# Engineering a minibinder against an archease domain

The target is an archease domain-containing protein from an unclassified member of Candidatus Eisenbacteria, and the sequence shown may be just one domain of it. The binder is an 82-residue helical miniprotein. None of these designs has been made or assayed, so every structure and binding effect is a prediction.

Target sequence: MGEGHRTFDHTGDLGLEVWADTPERLYARAAEAVLAQTAEVGDDPPAERARIAIEGDDPADLLVAWLNRALLEAELRRAVWNRARVTALGPREVRGVLEGPRLDPRRHVLLREVKAVSYHDLELALEPGACRCRLVLDL

Starting binder sequence: RKAELYSILYKMVRKGEMSPDIASRFLRVIENGGSNFSGLASIVASSTSSEPLIEFLRRVARRLFGISDEEFDELVRRARSQ

Predicted complex (target, then binder):
């Protein structure tokens, strides 16, 4: 069982399912997956690198906060995170590094606007070797 | 809840209702120095010409800093008189 993601239809919005071997990798893959819905940038080398440290009230809040913070930082730097690493993860905190190219409309394919990662129908399972989440992206 | 806060900031920046500079300063207030009234007041002072931003800051002041609407109105009045 590797790591990956897939999309699904969700009543006019976009559903996203992500899976990974560890909670840290799940958070990282989820950030990459969310940003991948906004533009195709491939494996372009990083031009932007951001360190993020945030807190949340519970595991669901923390995951959605991490993902919305990733979207915010991408907008502030005009970048698309194609690589993420989580360096610390606890019940109410996450720290990580986001890396990716600056968005270049001449070279990259713009896909869609993602307005937010939603709590709606959120599912999160952090079982060792079988971490997964299900998210709804507001378009 | 932090997830809602980040979602709102992201939307405001995309709409042009909050500049990237203001957003970065706000993030420093809420992430790196704790809930600092002086930092919030400085952002309010920089934001008096944007009603969507002022209303967002009012909600933040009340929910995260415990600042009443009356106290917040005074901050805005003071900033506008300078």
């Amino acid at each position: 069982m590797g790591e990956g993601h897939r999309t699904f239809d969700h009543t006019g919005d976009l559903g996203l399912e992500v899976w990974a071997d560890t909670p840290e990798r799940l958070y990282a893959r989820a950030a990459e997956a969310v940003l991948a819905q906004t533009a195709e940038v491939g494996d372009d080398p990083p031009a932007e690198r951001a360190r993020i440290a945030i807190e949340g009230d519970d595991p669901a809040d923390l995951l959605v906060a991490w993902l919305n913070r990733a979207l915010l930082e991408a907008e502030l730097r005009r970048a698309v995170w194609n690589r993420a690493r989580v360096t610390a993860l606890g019940p109410r905190e996450v720290r990580g590094v986001l890396e990716g190219p600056r968005l270049d409309p001449r070279r990259h394919v713009l896909l869609r606007e993602v307005k937010a990662v939603s709590y709606h129908d959120l599912e999160l399972a952090l079982e060792p070797g079988a971490c997964r989440c299900r998210l709804v992206l507001d378009l | 809840r932090k997830a809602e806060l980040y979602s709102i900031l992201y939307k405001m920046v995309r709409k042009g209702e909050m500049s990237p500079d203001i957003a970065s300063r706000f993030l420093r207030v809420i992430e790196n120095g704790g809930s600092n009234f002086s930092g919030l007041a400085s952002i309010v002072a920089s934001s008096t010409s944007s009603e969507p931003l002022i209303e967002f800051l009012r909600r933040v002041a009340r929910r995260l800093f415990g600042i009443s609407d009356e106290e917040f109105d005074e901050l805005v009045r003071r900033a506008r008189s300078q």

The site centres on a target helix running through Asp61, Val64, Ala65, Asn68, Arg69, Leu71, Leu72, Glu73, Glu75 and Leu76. It is flanked by strand and loop residues, including Ile54, Glu55, Glu113 to Ala116, and Tyr119. The binder meets this surface with its first two helices. Each variant is built on the baseline, the best design so far, and compared with it. All edits are in the binder.

1. E31D shortens an acidic side chain in helix 2, where the binder's Glu31 forms a salt bridge with the target's Arg69. The modelled interaction gets stronger, and this variant becomes the baseline. Asp31 keeps the bridge, and the binder's Tyr6 gains a hydrogen bond to the same arginine, although the binder's Arg1 loses its bridge to the target's Asp58. The shorter acid may hold Arg69 where the tyrosine can also reach it.

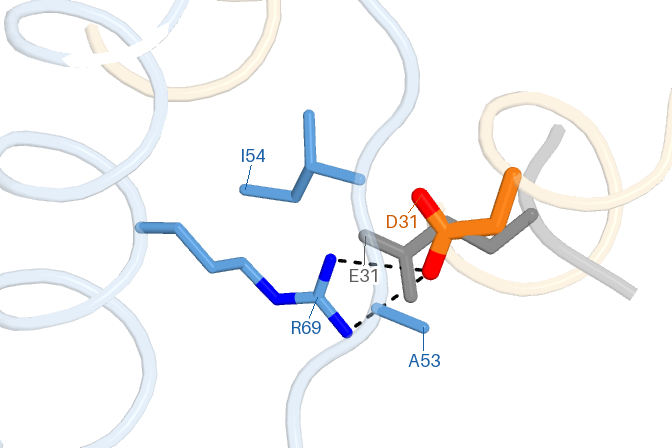
The E31D edit beside the target's Ala53, Ile54 and Arg69, with the old side chain gray, the new one orange and target residues blue. In every panel, a dashed line is a polar contact in that particular model; only those that persist from model to model count as bonds in the text.

2. N32K places a positive charge at the next position in helix 2, where Asn32 has no lasting contact with the target. The result is a weaker modelled interaction. Lys32 finds no partner either, so the contacts leave the loss unexplained.

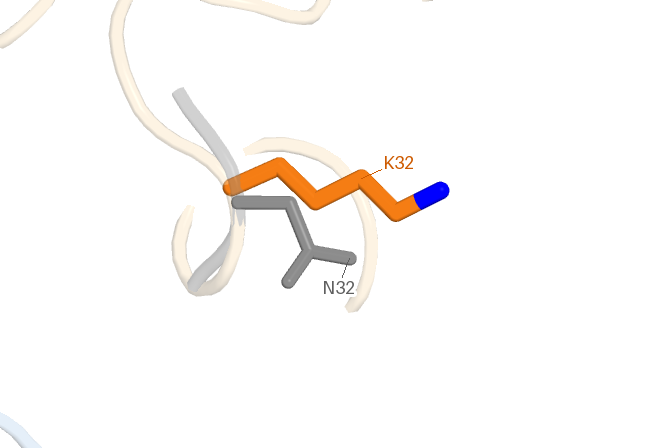
The N32K edit, with no target residue near enough to be drawn.

3. S7A removes the hydroxyl from Ser7, a helix 1 residue that only grazes the target's Asn68, Lys115 and Ala116. The modelled interaction weakens. Ala7 settles against Asn68, and the backbone of the binder's Ala3 gains a hydrogen bond to that residue. These apparent gains do not account for the outcome.

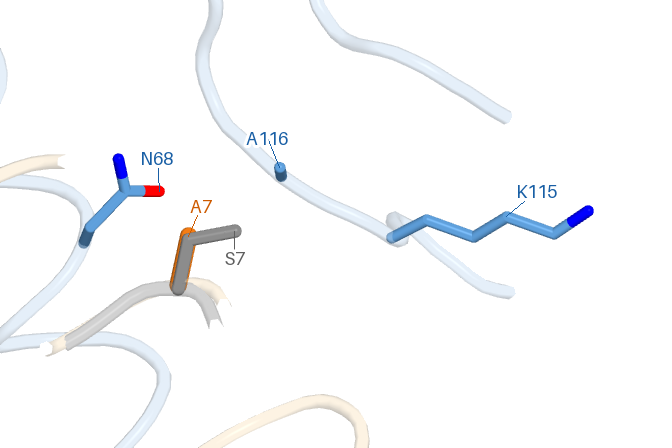
The S7A edit near the target's Asn68, Lys115 and Ala116.

4. L27V trims Leu27, which reaches from helix 2 to the target's Arg69 and Leu72. With valine, the modelled interaction is weaker. Val27 keeps Leu72 but loses Arg69, and the binder's Tyr6 no longer hydrogen bonds to that arginine. New packing, including the binder's Asp31 against the target's Ile54, does not compensate. Leucine may help position Arg69 by supporting the nonpolar part of its side chain.

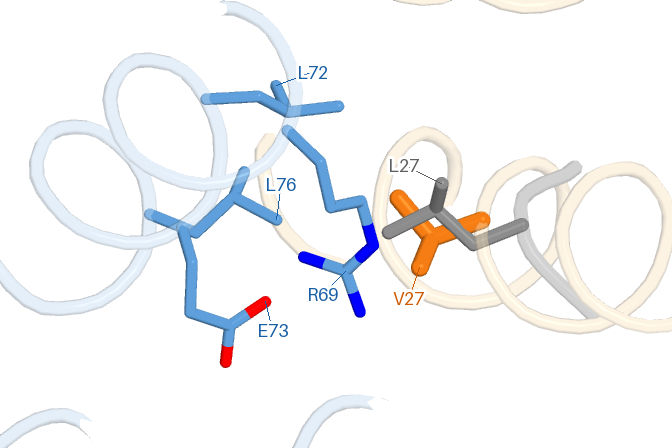
The L27V edit with the target's Arg69, Leu72, Glu73 and Leu76.

5. L27M replaces the same leucine, resting on the target's Arg69 and Leu72, with a longer, unbranched side chain. This time the modelled interaction becomes much weaker. Met27 keeps both partners and extends to Glu73 and Leu76, while the binder's Ala23 also meets Leu76. However, the binder's Tyr6 loses its hydrogen bond to Arg69, and its Val13 loses the target's Glu75. Shape seems to matter more here than the extent of contact.

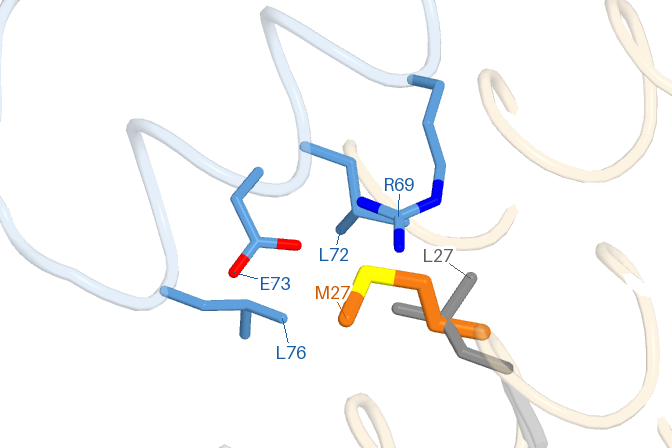
The L27M edit facing the target's Arg69, Leu72, Glu73 and Leu76.

6. D31F puts an aromatic ring in place of Asp31, the salt bridge partner of the target's Arg69. The modelled interaction weakens sharply, and the binder can no longer be placed reliably on the target. Phenylalanine cannot supply the negative charge, and its bulk may also crowd the arginine.

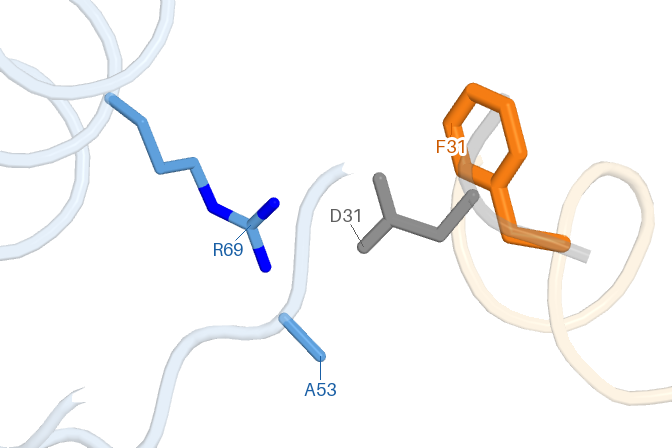
The D31F edit, overlaid on the earlier design's pose, near the target's Ala53 and Arg69.

7. K2E reverses the charge of Lys2, which brushes the target's Glu55 from the start of helix 1. A weaker modelled interaction follows. Glu2 makes only glancing contact with Ile54 and Glu55. Repulsion is a plausible cause, since this end of the site also carries the target's Asp57 and Asp61.

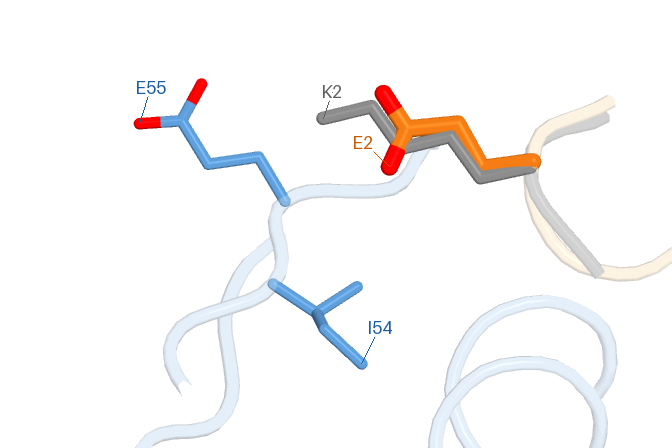
The K2E edit beside the target's Ile54 and Glu55.

8. P20D+L27E+D31E changes three positions in helix 2. In the baseline, Pro20 lightly touches the target's Leu76, Leu27 lies against Arg69 and Leu72, and Asp31 pairs with Arg69. The modelled interaction is far weaker, with no dependable binding arrangement. The edits cannot be separated, but a new charge at position 27 would probably sit poorly between the target's nonpolar Leu72 and acidic Glu73. D31E also undoes an earlier gain.

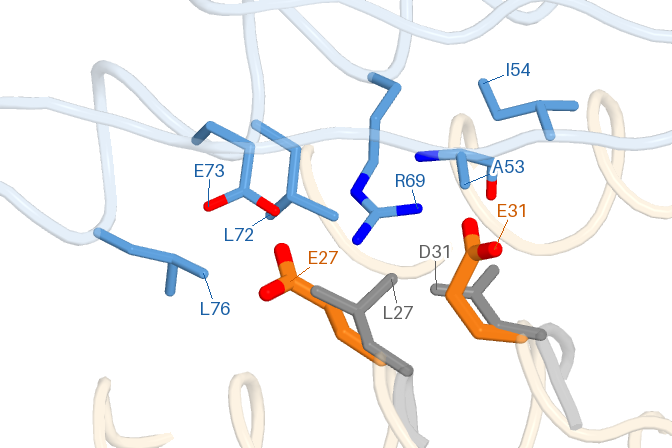
The L27E and D31E edits, overlaid on the earlier design's pose, with the target's Ala53, Ile54, Arg69, Leu72, Glu73 and Leu76.

9. L27Y introduces a phenol ring where Leu27 contacts the target's Arg69 and Leu72. The modelled interaction gets much weaker, and the binder's position becomes uncertain. A large, rigid ring probably does not fit the space that leucine fills.

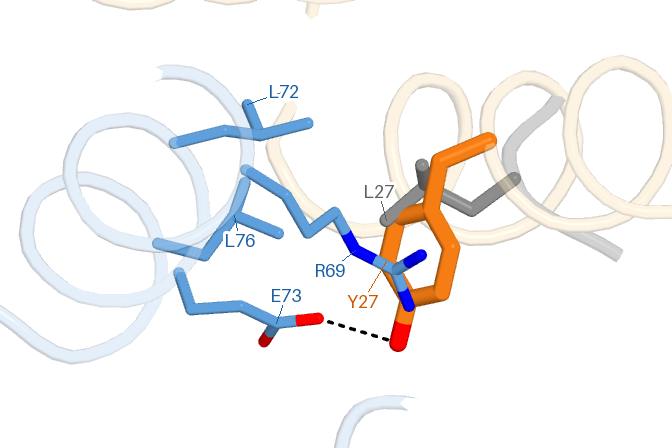
The L27Y edit with the target's Arg69, Leu72, Glu73 and Leu76.

10. R14Q+L27F+D31Y alters both contacting helices. The binder's Arg14, in helix 1, forms salt bridges with the target's Glu75 and Glu113, while Leu27 touches Arg69 and Leu72 and Asp31 pairs with Arg69. Together the edits greatly weaken the modelled interaction, leaving no trustworthy complex. The variant removes the charges needed for these bridges and brings two rings near Arg69. Any of these changes could contribute.

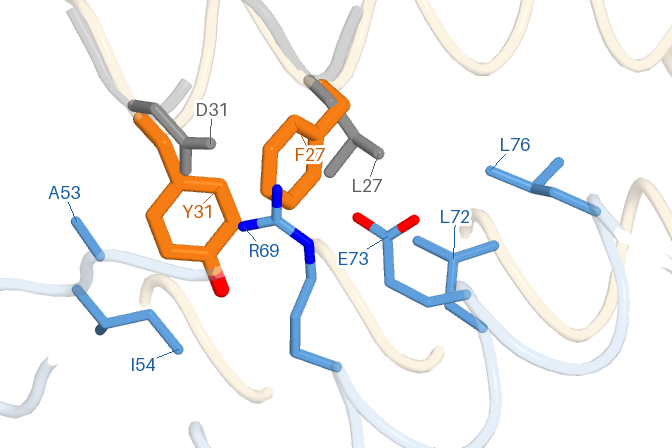
The D31Y and L27F edits, overlaid on the earlier design's pose, with the target's Ala53, Ile54, Arg69, Leu72, Glu73 and Leu76.

11. A3L enlarges Ala3, whose methyl group sits against the target's Val64, Ala65 and Tyr119 near the start of helix 1. The modelled interaction is much weaker for it, and no clear binding mode emerges. Although these neighbours are largely nonpolar, the helix probably lies too close to them to admit a leucine.

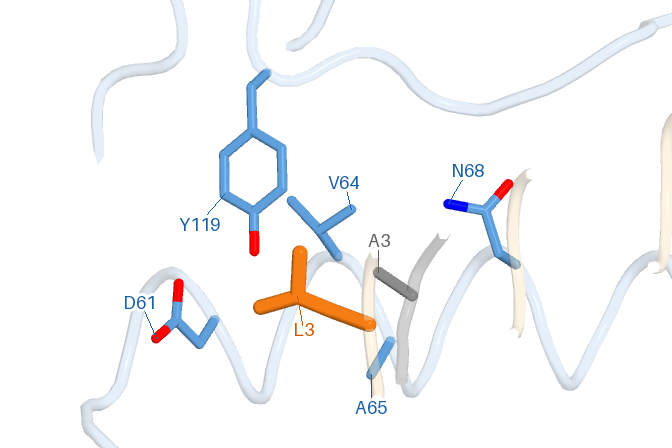
The A3L edit among the target's Asp61, Val64, Ala65, Asn68 and Tyr119.

12. V13M lengthens Val13, a helix 1 residue in contact with the target's Glu75 and Leu76. The modelled interaction gets weaker. Met13 keeps both partners, and the binder's Tyr6 adds contact with the target's Leu72, so no lost contact explains the result. Methionine may simply pay more to order its flexible side chain.

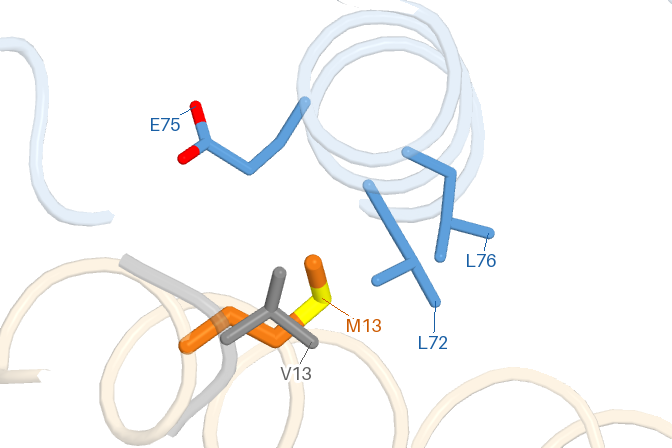
The V13M edit near the target's Leu72, Glu75 and Leu76.

13. L27A cuts Leu27, the neighbour of the target's Arg69 and Leu72, back to a methyl group. The change weakens the modelled interaction. Ala27 scarcely reaches either residue, and the hydrogen bond from the binder's Tyr6 to Arg69 disappears. The binder's Lys2 and Asp31 gain hydrogen bonds to the backbone of the target's Glu55, and Asp31 leans against Arg69. This suggests a shift of the binder that does not make up for the missing leucine.

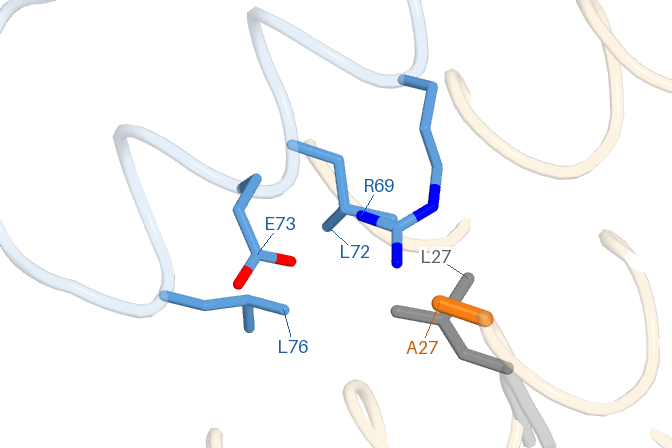
The L27A edit opposite the target's Arg69, Leu72, Glu73 and Leu76.

14. A3G+S7A+A41V combines two edits in helix 1 with one in helix 3. Ala3 contacts the target's Val64, Ala65 and Tyr119, Ser7 skims Asn68, Lys115 and Ala116, and Ala41 has no regular target partner. The modelled interaction strengthens, and all three edits join E31D in the baseline. Gly3 gives up the methyl contacts and makes a backbone hydrogen bond to Asn68, Ala7 rests against Asn68, and Val41 stays out of the interface. Glycine may let the helix sit closer, while valine could affect the binder's own fold. S7A alone produced the same Asn68 contacts without a predicted benefit, so the gain appears to need at least one of the other edits.

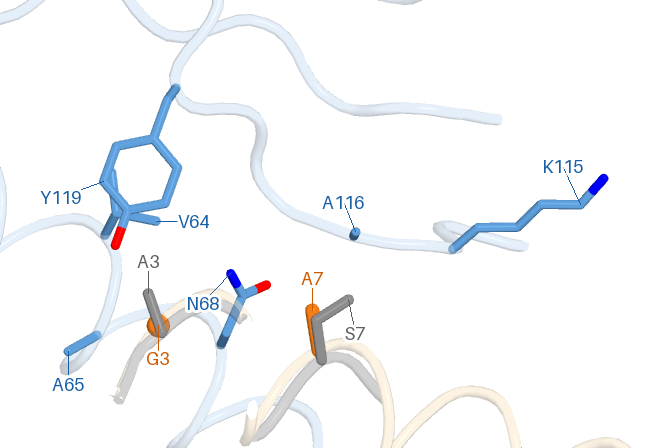
The A3G and S7A edits with the target's Val64, Ala65, Asn68, Lys115, Ala116 and Tyr119.

15. K11N+N32K+F65Y edits Lys11, which lies along the target's Lys115 from helix 1, and two binder residues without persistent target contacts, Asn32 and Phe65 (in helix 4). The modelled interaction becomes far weaker. Asn11 stays against Lys115 and hydrogen bonds to its backbone, while Lys32 and Tyr65 find no partner. The binder's Glu4 gains contact with the target's Tyr119, but its Arg14 loses the bridge to Glu75 and its packing against Glu113. That disturbance may be the cost, though it cannot be assigned to one edit.

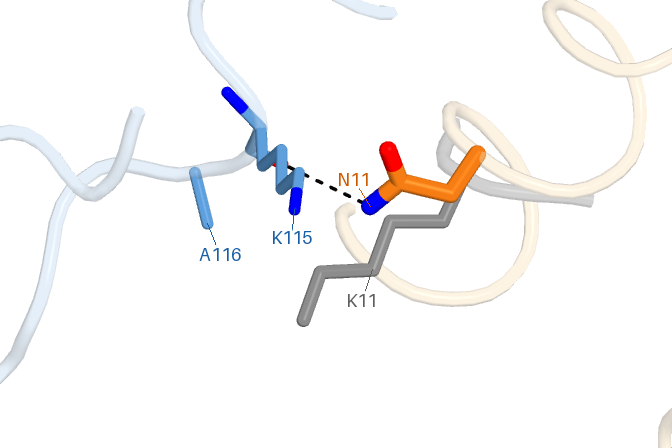
The K11N edit beside the target's Lys115 and Ala116.

16. Y6F+L27A+N32K removes the hydroxyl from Tyr6, which hydrogen bonds to the target's Arg69 and lies across Ile54, Ala65, Asn68 and Arg69. It also shrinks Leu27, next to Arg69 and Leu72, and changes the noncontacting Asn32. The outcome is a much weaker modelled interaction. Phe6 keeps the ring contacts but cannot make the hydrogen bond, Ala27 retains only Arg69, and Lys32 just reaches Glu55. The binder's Asp31 gains contacts with Glu55 and Arg69, while its Ala7 leaves Asn68. L27A and N32K were each unfavorable alone, so the hydroxyl's share of the loss is unclear.

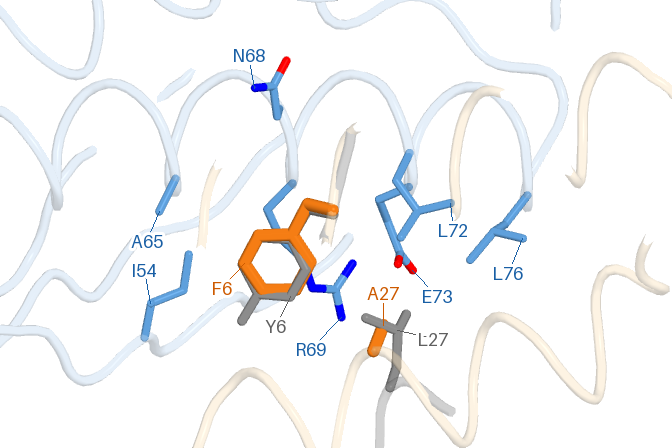
The Y6F and L27A edits with the target's Ile54, Ala65, Asn68, Arg69, Leu72, Glu73 and Leu76.

17. E4V+Y10F+L27H changes Glu4, which grazes the target's Tyr119, along with Tyr10 and Leu27. Tyr10, in helix 1, nests among the target's Leu71, Leu72, Glu75 and Lys115 and hydrogen bonds to the backbone of Val114, while Leu27 meets Arg69 and Leu72. The modelled interaction weakens greatly. Val4 rests on Tyr119, and Phe10 keeps the ring contacts but forfeits the Val114 bond, though the binder's Arg14 now bonds to that backbone. His27 hydrogen bonds to Arg69 but abandons Leu72. The binder's Tyr6 loses its bond to Arg69, and its Ala7 loses Asn68. The missing hydroxyl and the polar ring at position 27 are both plausible causes.

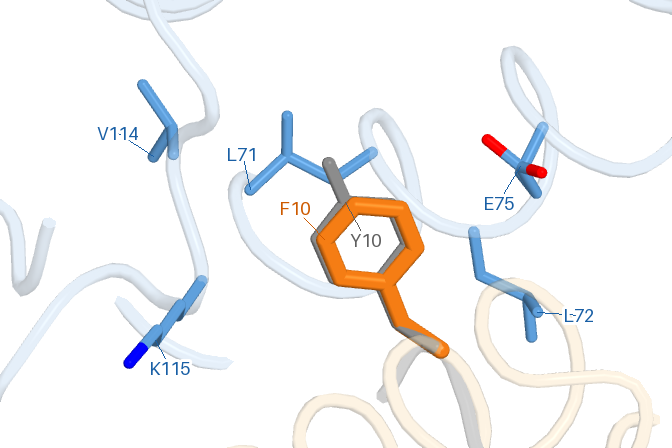
The Y10F edit among the target's Leu71, Leu72, Glu75, Val114 and Lys115.

18. K2I+Y6W+L27A replaces Lys2, now in light contact with the target's Ile54, Glu55 and Ala65. It also enlarges Tyr6, which spans Ile54, Ala65, Asn68 and Arg69, and shortens Leu27, which touches Arg69 and Leu72. The modelled interaction is essentially unchanged, and the baseline stands. Ile2 contacts the target's Gly56 and Asp57, and the backbones of the binder's Ile2 and Gly3 hydrogen bond to Asp61, as that of Glu4 does to Tyr119. Trp6 gives up the Arg69 hydrogen bond but reaches Leu72. Ala27 only skims Arg69 and Glu73, and the binder's Val13 loses Glu75. The larger ring and the new contacts at the start of helix 1 may together offset the missing leucine.

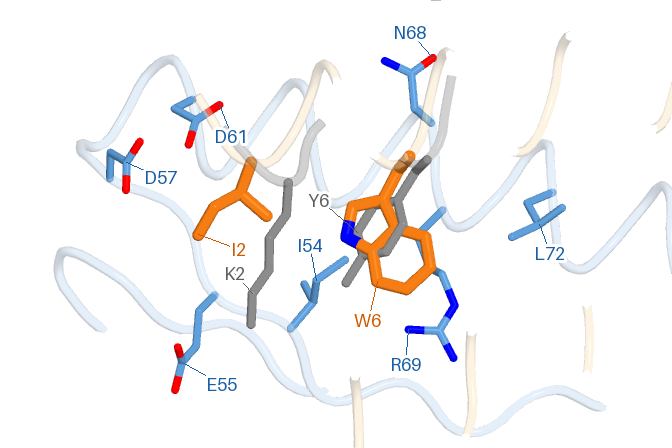
The Y6W and K2I edits with the target's Ile54, Glu55, Asp57, Asp61, Asn68, Arg69 and Leu72.

The best design overall is variant 14, carrying A3G+S7A+E31D+A41V. Its modelled interaction is much stronger than that of the starting binder, and its interface is predicted with confidence.

Final binder sequence: RKGELYAILYKMVRKGEMSPDIASRFLRVIDNGGSNFSGLVSIVASSTSSEPLIEFLRRVARRLFGISDEEFDELVRRARSQ

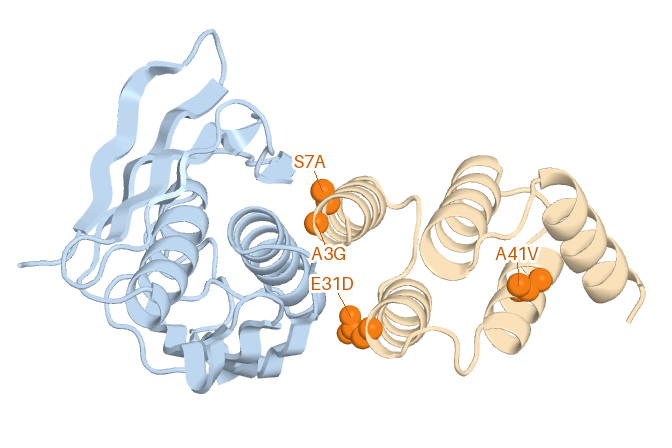
The whole final complex, with the target pale blue, the binder pale orange and side chains that differ from the start as orange spheres.

For this target, the predictions favor a binder that surrounds Arg69. Aspartate at binder position 31 supplies the opposite charge, tyrosine at 6 provides a ring and a hydrogen bond, and leucine at 27 spans Arg69 and the target's Leu72. Every lone replacement of that leucine weakens the modelled interaction, and alanine breaks even only alongside Ile2 and Trp6.

Along helix 1, the predictions favor small residues facing the target's Asn68, with Gly3 and Ala7 succeeding in combination with Val41. The binder's Tyr10 links the target's Leu71 and Leu72 to the Val114 backbone, Lys11 lies along Lys115, and Arg14 pairs with Glu75 and Glu113, although none of these three was edited alone. Nonpolar side chains at 9, 13 and 20 cover the target's Leu72 and Leu76, with valine preferred to methionine at 13.

The predictions argue against bulk at position 3, rings at 27 or 31, an acid at 2 and lysine at 32. They also give no reason to pursue extra contacts for their own sake, since several variants add contacts and still have a weaker modelled interaction.